Variants of a minibinder against a bacterial dual OB-containing domain-containing protein

The target was a bacterial dual OB-containing domain-containing protein.

Target sequence: MNVLIVGRTKMSGSARCIGGLLPDGSSVRLTKATGHWDTNTPLQVGQVWDIDFDAATQLNPPHVEDVIVKNASLVSTSNNIAADIRSTITPWKGSIGNIFQGLLGFTGGNNGYISKYRGVPDRSTWFWEPDKDLTLRSDNKHYDYKSFFIKRGLSYVGEVPPIPVIAAGTLVRVSLARWWRPDDAPDLEERCYLQLSGWF

Starting binder sequence: QYKPVKLTPEEIKETVDVVRFMVAFKKDILKHGKAKNFTAEQVLQYENYVKNIKELDPSAKEQLKAIMKKYLSEEDYQVFLLFL

Computed backbone of the complex, before any changes:
Amino acid sequence: MNVLIVGRTKMSGSARCIGGLLPDGSSVRLTKATGHWDTNTPLQVGQVWDIDFDAATQLNPPHVEDVIVKNASLVSTSNNIAADIRSTITPWKGSIGNIFQGLLGFTGGNNGYISKYRGVPDRSTWFWEPDKDLTLRSDNKHYDYKSFFIKRGLSYVGEVPPIPVIAAGTLVRVSLARWWRPDDAPDLEERCYLQLSGWF
Amino acid sequence: QYKPVKLTPEEIKETVDVVRFMVAFKKDILKHGKAKNFTAEQVLQYENYVKNIKELDPSAKEQLKAIMKKYLSEEDYQVFLLFL
């Protein structure tokens, strides 16, 4: 099946998460039967690959997009990734408060997350056209969506070096990290932290 | 920068909810000398909001005042003005 690569994001160390878009507009999280993709994988954003995959046997909401890759061969490279994405899906539009069914909570540092207490959305990744600029935070690791004095943050996890401003209306890919609790906060509920995968 | 902020009804509601949180926090400080009814995460949120509201340019502060006058009680509005 032809899969457009739409995400290549950092994990710990040299590990990489790879996101794909199917011709029917479905998102997939491309996984290996064993181990993780790493920096040596040839899968790059904007490439179309013919991929054989099986459905994952265990799905943990909101991460319902997992598939297990068996074979992959390069087919082509998109000339306009944003146009190809927009031709197959309708992105979310508007404020950060509307993405992921409006279920985002925010940390003391204003970073977005999903929790079981607030409710779990029906997916872990989608496309968004923000109605305001996303501005790189001074840590070079987060982007802020700002309304008046209120900042709401996304953790940037893409491989591409961050740019200072992602203009309003830019097509972006947002995602939710796996369920996680910091080691130094054992009483904190598990959360899926909000991530920015990239822009097109 | 100097540009009027156009807010949706949802953004107005969020702004009002955040200012009500800030006012409640400030009232705790004024009454008890400390914020005794708030988590460590809420303390950090409050500190960030206080910093950011003070950094608004004058036209944004005037717009914020006009919004808060519509939605806050007179008492809460007077506490809100302490942040500007």

All structures and binding effects described here, however plausible, were computed rather than measured.

The first candidate combined E11→F in helix 1 with L44→T in helix 2. In the starting binder, the initial reference, E11 formed a salt bridge with target K132 near the like-charged D131, and L44 rested on target G108. Predicted binding deteriorated. F11 lay against target S147 and F148 and T44 still met G108, but binder L7 left F148. Losing the salt bridge may have contributed, although neither edit was tested alone.

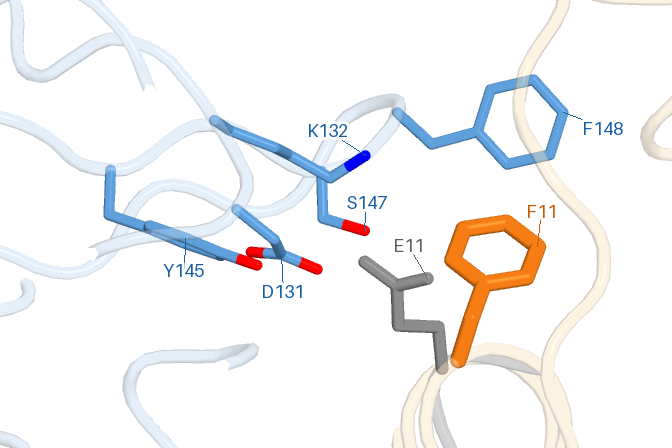
E11→F beside target D131, K132, S147 and F148, with the old side chain gray, the new one orange and target residues blue. The close-ups each come from a single predicted structure, whose polar contacts are dashed; the text counts only contacts that most of the models share.

The next candidate paired T15→K, at a helix 1 position that grazed target F148, F149 and I150, with I53→V, at a helix 2 position touching F149. The model indicated greatly impaired binding. K15 hydrogen-bonded to target S147 and lay against F148 and I150, V53 still met F149, and binder L7 lost F148. A charge beside hydrophobic groups, a shorter side chain at 53, or both could have been responsible.

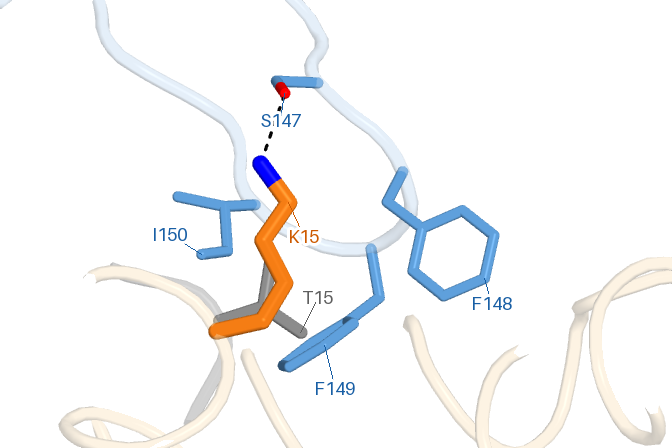
T15→K with target S147, F148, F149 and I150.

E11→Y and E41→L replaced the glutamates paired with target K132 and R191, respectively. E41, in helix 2, also touched target T107 and hydrogen-bonded to the G108 backbone. The pair appeared highly detrimental to predicted binding. No reliable bound arrangement emerged, possibly because neutral side chains could sustain neither salt bridge.

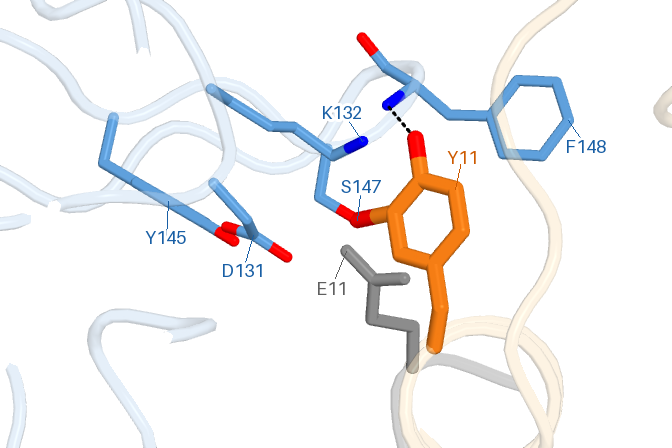
E11→Y with target D131, K132, Y145, S147 and F148.

E41→K reversed the charge facing target R191, and the accompanying Q45→R replaced a helix 2 glutamine hydrogen-bonded to the backbone of target F106 and T107. Modelled binding weakened. K41 sat near the like-charged R191, R45 kept the bond to F106 but not to T107, and binder Y49 lost its bond to target R152. Added positive charge probably suited the surroundings of R191 poorly.

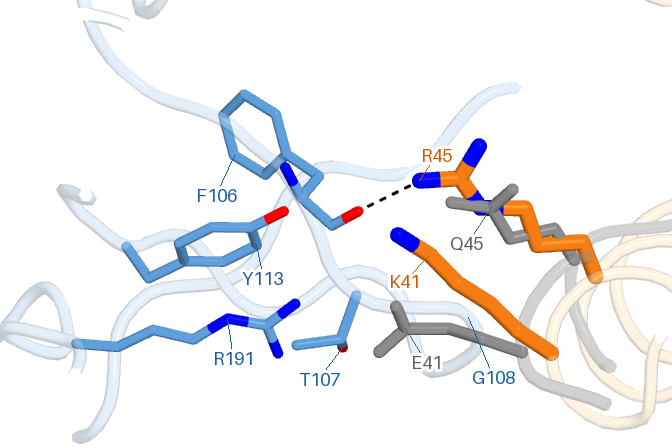
E41→K and Q45→R with target F106, T107, G108 and R191.

N52→Y changed a helix 2 residue that touched target F149 and hydrogen-bonded to its backbone. The model returned essentially unaltered binding, and the edit was not kept. Y52 lay against target F149 and K151 without that bond. Binder T15 gained contact with target F148, while binder V19 and M22 left F149 and E41 lost its backbone bond. Gains and losses may have cancelled.

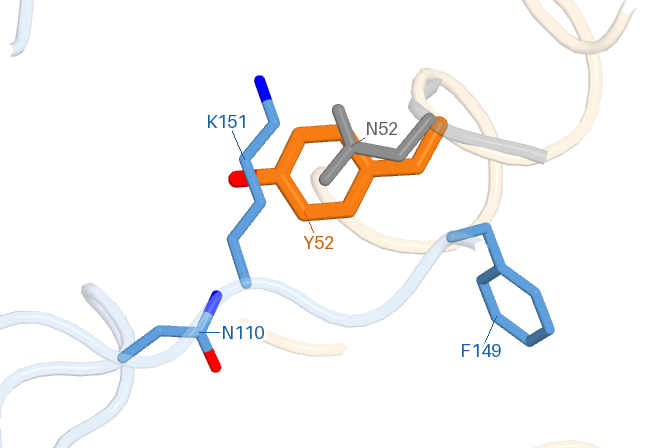
N52→Y with target N110, F149 and K151.

S59→V altered a helix 3 residue that had no persistent contact with the target. The edit appeared beneficial to predicted binding, and this candidate became the reference. V59 also stayed clear of the target, although binder T15 now rested on target F148. The contacts did not clearly explain the gain, which may have come from a subtle change within the binder.

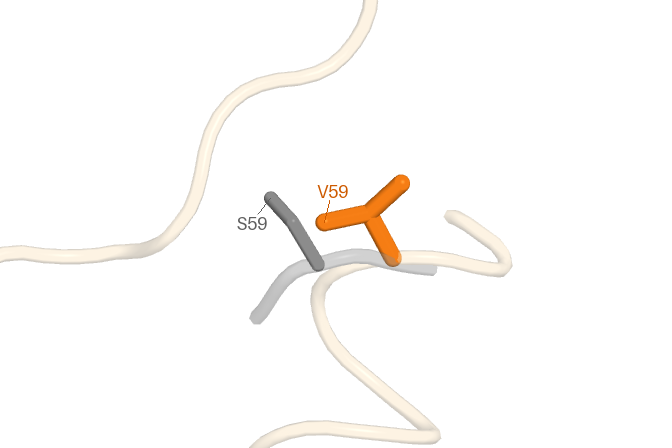
S59→V, with no target residue near enough to be drawn.

With V59 carried forward, L7→W enlarged a binder loop residue lying against target F148. Computed binding declined. W7 reached target S147 as well as F148, but two features of the new reference disappeared: the contact of binder V5 with F148 and the hydrogen bond of binder E11 to S147. The bulky indole probably displaced its neighbours.

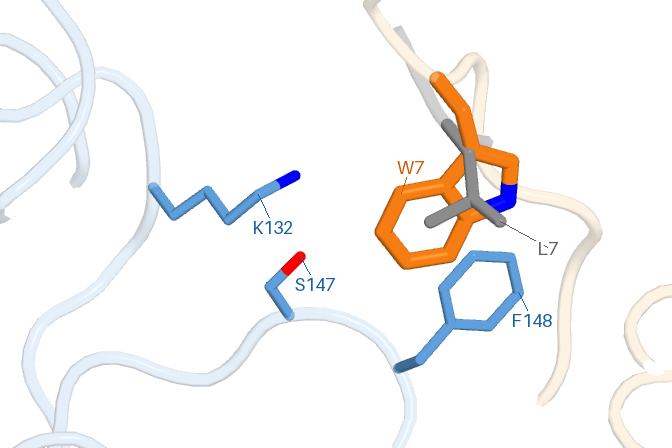
L7→W with target K132, S147 and F148.

D57→N neutralized a binder loop residue that lacked any lasting target contact. In the model, binding stayed about the same. N57 made no such contact either, suggesting that this charge mattered little, and the reference was retained.

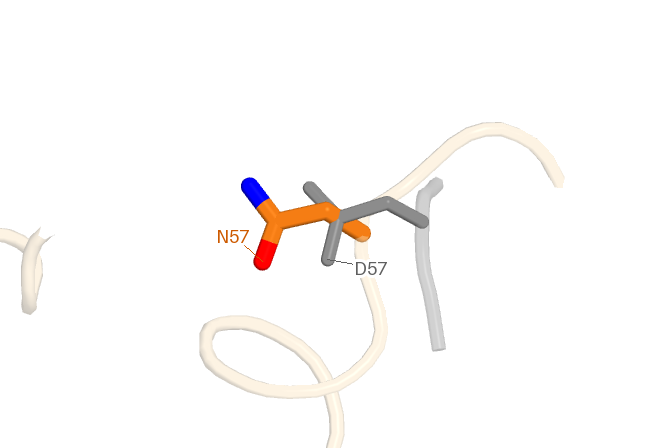
D57→N, with no target residue within drawing range.

L64→K replaced a helix 3 leucine that lay against both target F148 and F149. The edit appeared severely detrimental to predicted binding. The binder could no longer be placed on the target with confidence. Burying a charge against aromatic rings without an acidic partner is costly, and it likely disrupted this hydrophobic cluster.

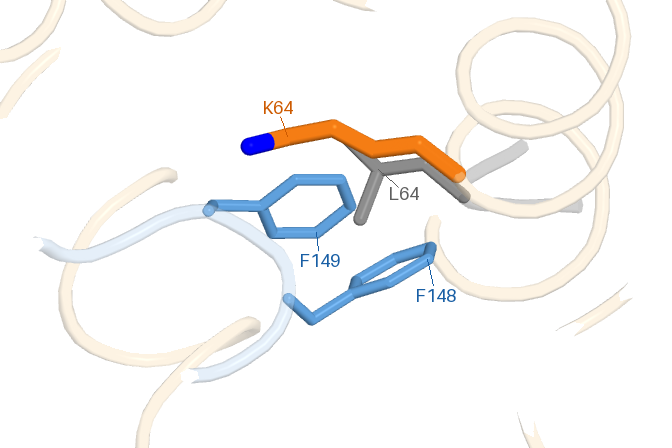
L64→K with target F148 and F149.

T15→I and M22→A were made together in helix 1, where T15 touched target F148 and F149 and M22 touched F149. Predicted binding remained comparable, and neither edit was kept. I15 preserved the threonine's contacts, whereas A22 fell out of reach. Binder A60 gained target F148, and binder Q45 lost its bond to target T107. Either M22 was dispensable or the more hydrophobic I15 offset its loss.

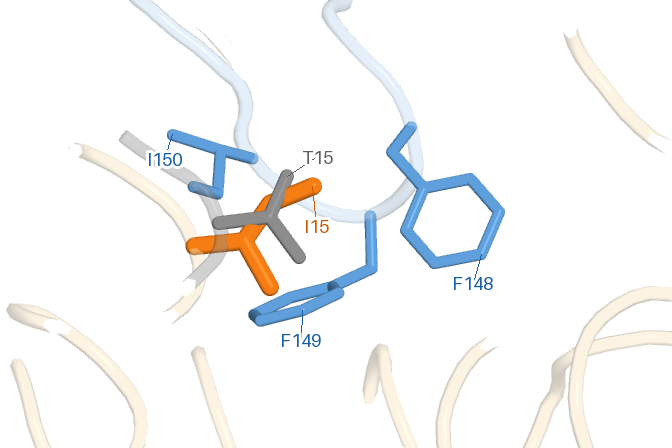
T15→I with target F148, F149 and I150.

V18→Y, at a helix 1 position against target F149 and I150, was combined with E41→W, at the partner of target R191. The model showed strongly impaired binding. Y18 kept the valine's partners, but W41 only brushed target G108 and the salt bridge was gone. Binder E11 and Q45 lost hydrogen bonds to target S147 and F106, respectively. Crowding by the large rings and the missing charge pair were both plausible causes.

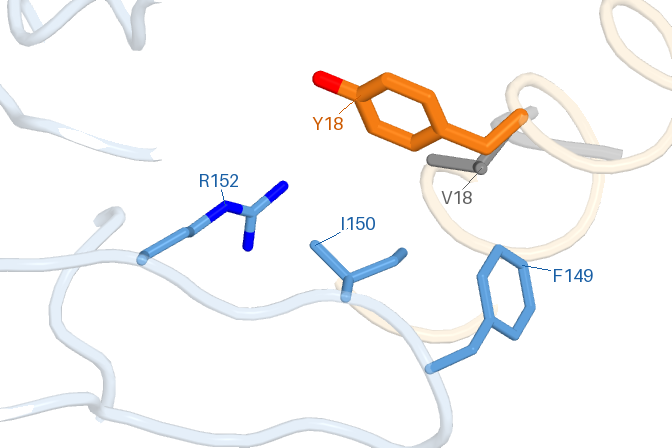
V18→Y with target F149, I150 and R152.

L56→F changed a binder loop leucine in contact with target F148 and F149. It appeared markedly detrimental to modelled binding. F56 met the same rings, but hydrogen bonds shifted elsewhere: binder E11 moved from target S147 to the F148 backbone, binder E10 and E14 bonded to target S95 and S147, and binder Y49 released target R152. The larger, rigid side chain may have forced the binder to sit differently.

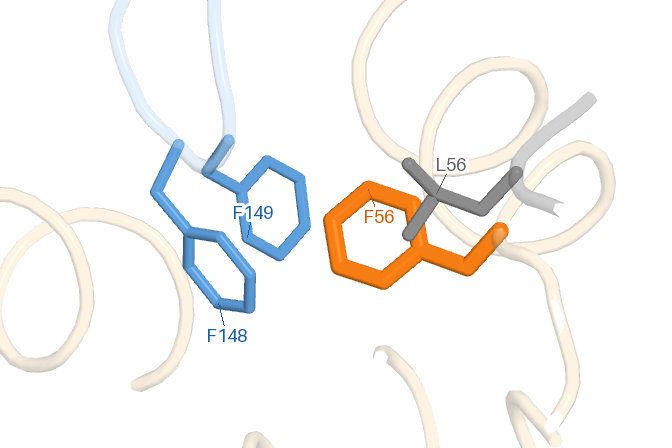
L56→F with target F148 and F149.

Y49→W replaced a helix 2 tyrosine that rested on target F149 and hydrogen-bonded to target R152. Expected binding remained similar, leaving the reference in place. W49 kept the F149 contact without the bond, suggesting that aromatic packing could suffice here.

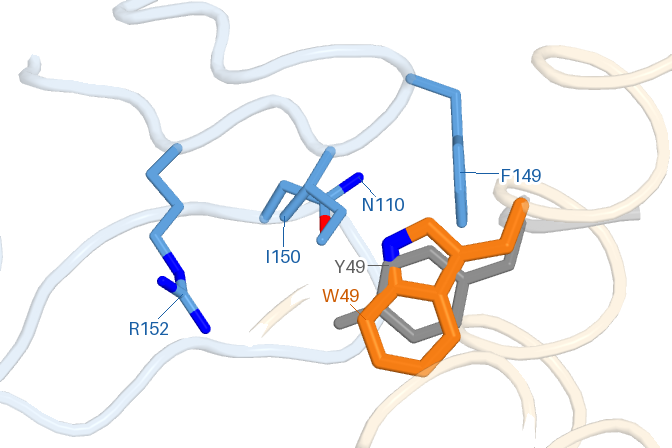
Y49→W with target N110, F149, I150 and R152.

E14→R reversed the charge of a helix 1 residue that touched target I150 and formed a salt bridge with target R152. The computation indicated little change in binding, and the edit was not adopted. R14 lay against R152 despite their like charges, while binder Y49 exchanged its bond to R152 for contact with I150. This salt bridge probably contributed little on balance.

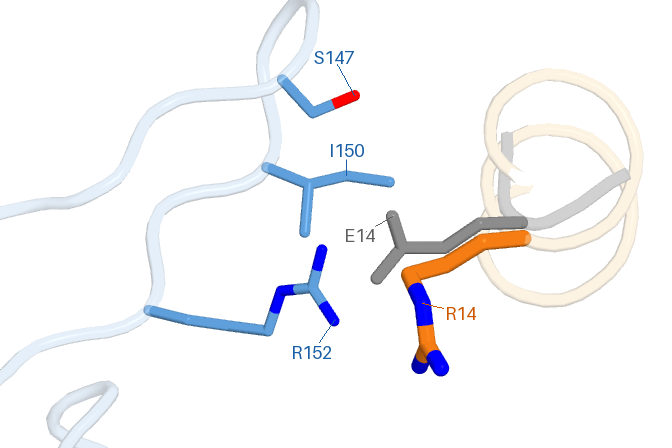
E14→R with target S147, I150 and R152.

E10→H altered a helix 1 residue without a stable target partner. The edit appeared inconsequential for predicted binding and was not kept. H10 merely skimmed target S95, G97 and N98, consistent with a peripheral position.

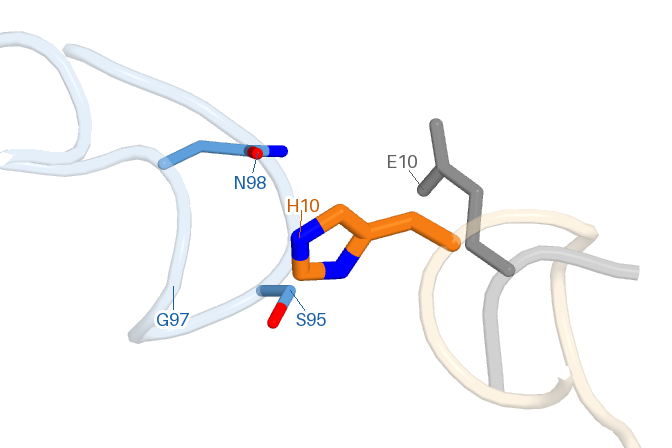
E10→H with target S95, G97 and N98.

Q45→A and N48→Y replaced helix 2 amides that hydrogen-bonded to the target backbone, Q45 at F106 and T107 and N48 at G108. Predicted binding deteriorated sharply. A45 scarcely reached G108, Y48 lay against target N110 and K151 instead, and binder M22 left target F149. Loss of the backbone bonds was the likely cause, although the share of each edit was unresolved.

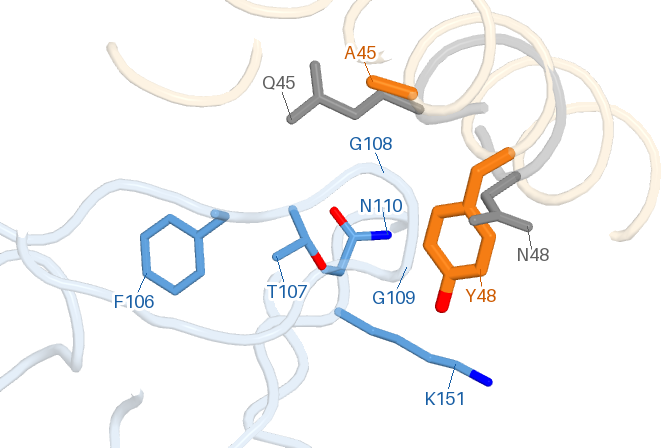
Q45→A and N48→Y with target F106, T107, G108, N110 and K151.

F25→V, at a helix 1 position with no sustained target contact, was paired with N52→G, which removed the side chain bonded to the backbone of target F149. The model indicated improved binding, and the candidate became the reference. V25 remained off the interface and G52 only grazed F149, so no new contact explained the gain. Smaller residues may have let the helices settle more favorably, but neither edit could be credited alone.

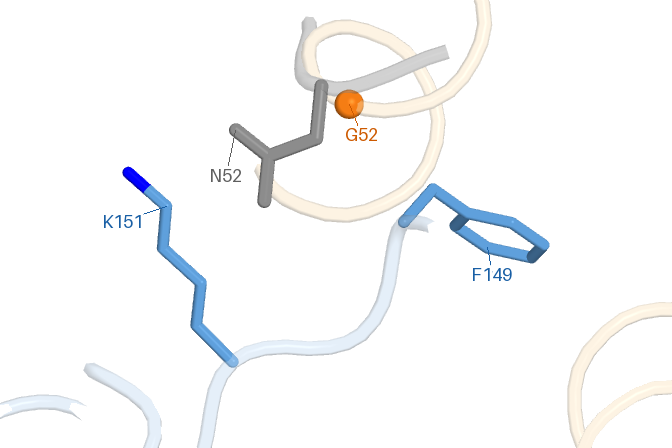
N52→G with target F149 and K151.

This candidate, carrying F25→V, N52→G and S59→V, was the best of the series. Its interface was modelled with confidence, and its predicted binding was far better than that of the starting binder.

Final binder sequence: QYKPVKLTPEEIKETVDVVRFMVAVKKDILKHGKAKNFTAEQVLQYENYVKGIKELDPVAKEQLKAIMKKYLSEEDYQVFLLFL

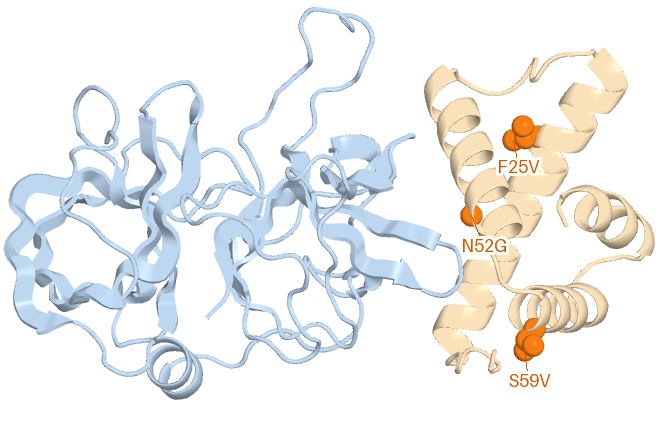
The final complex, with the target pale blue, the binder pale orange and side chains that differ from the start as orange spheres.

Overall, the predictions favored a hydrophobic cradle for target F148, F149 and I150, formed chiefly by binder V5, L7, T15, V18, V19, M22, Y49, I53, L56 and L64. Leucine was preferred to a larger aromatic at 7 and 56 and to lysine at 64, whereas 49 accepted tyrosine or tryptophan. On the evidence of paired edits, they also favored the amides of binder Q45 and N48 against the target backbone from F106 to G108, and glutamates at binder 41 and 11 opposite target R191 and K132. Charge mattered little at binder 10, 14 and 57. Valine was favored at 59, as was valine at 25 together with glycine at 52. The changes to avoid, by these predictions, were charge or excess bulk within the cradle, replacement of E41, and joint removal of the amides at 45 and 48.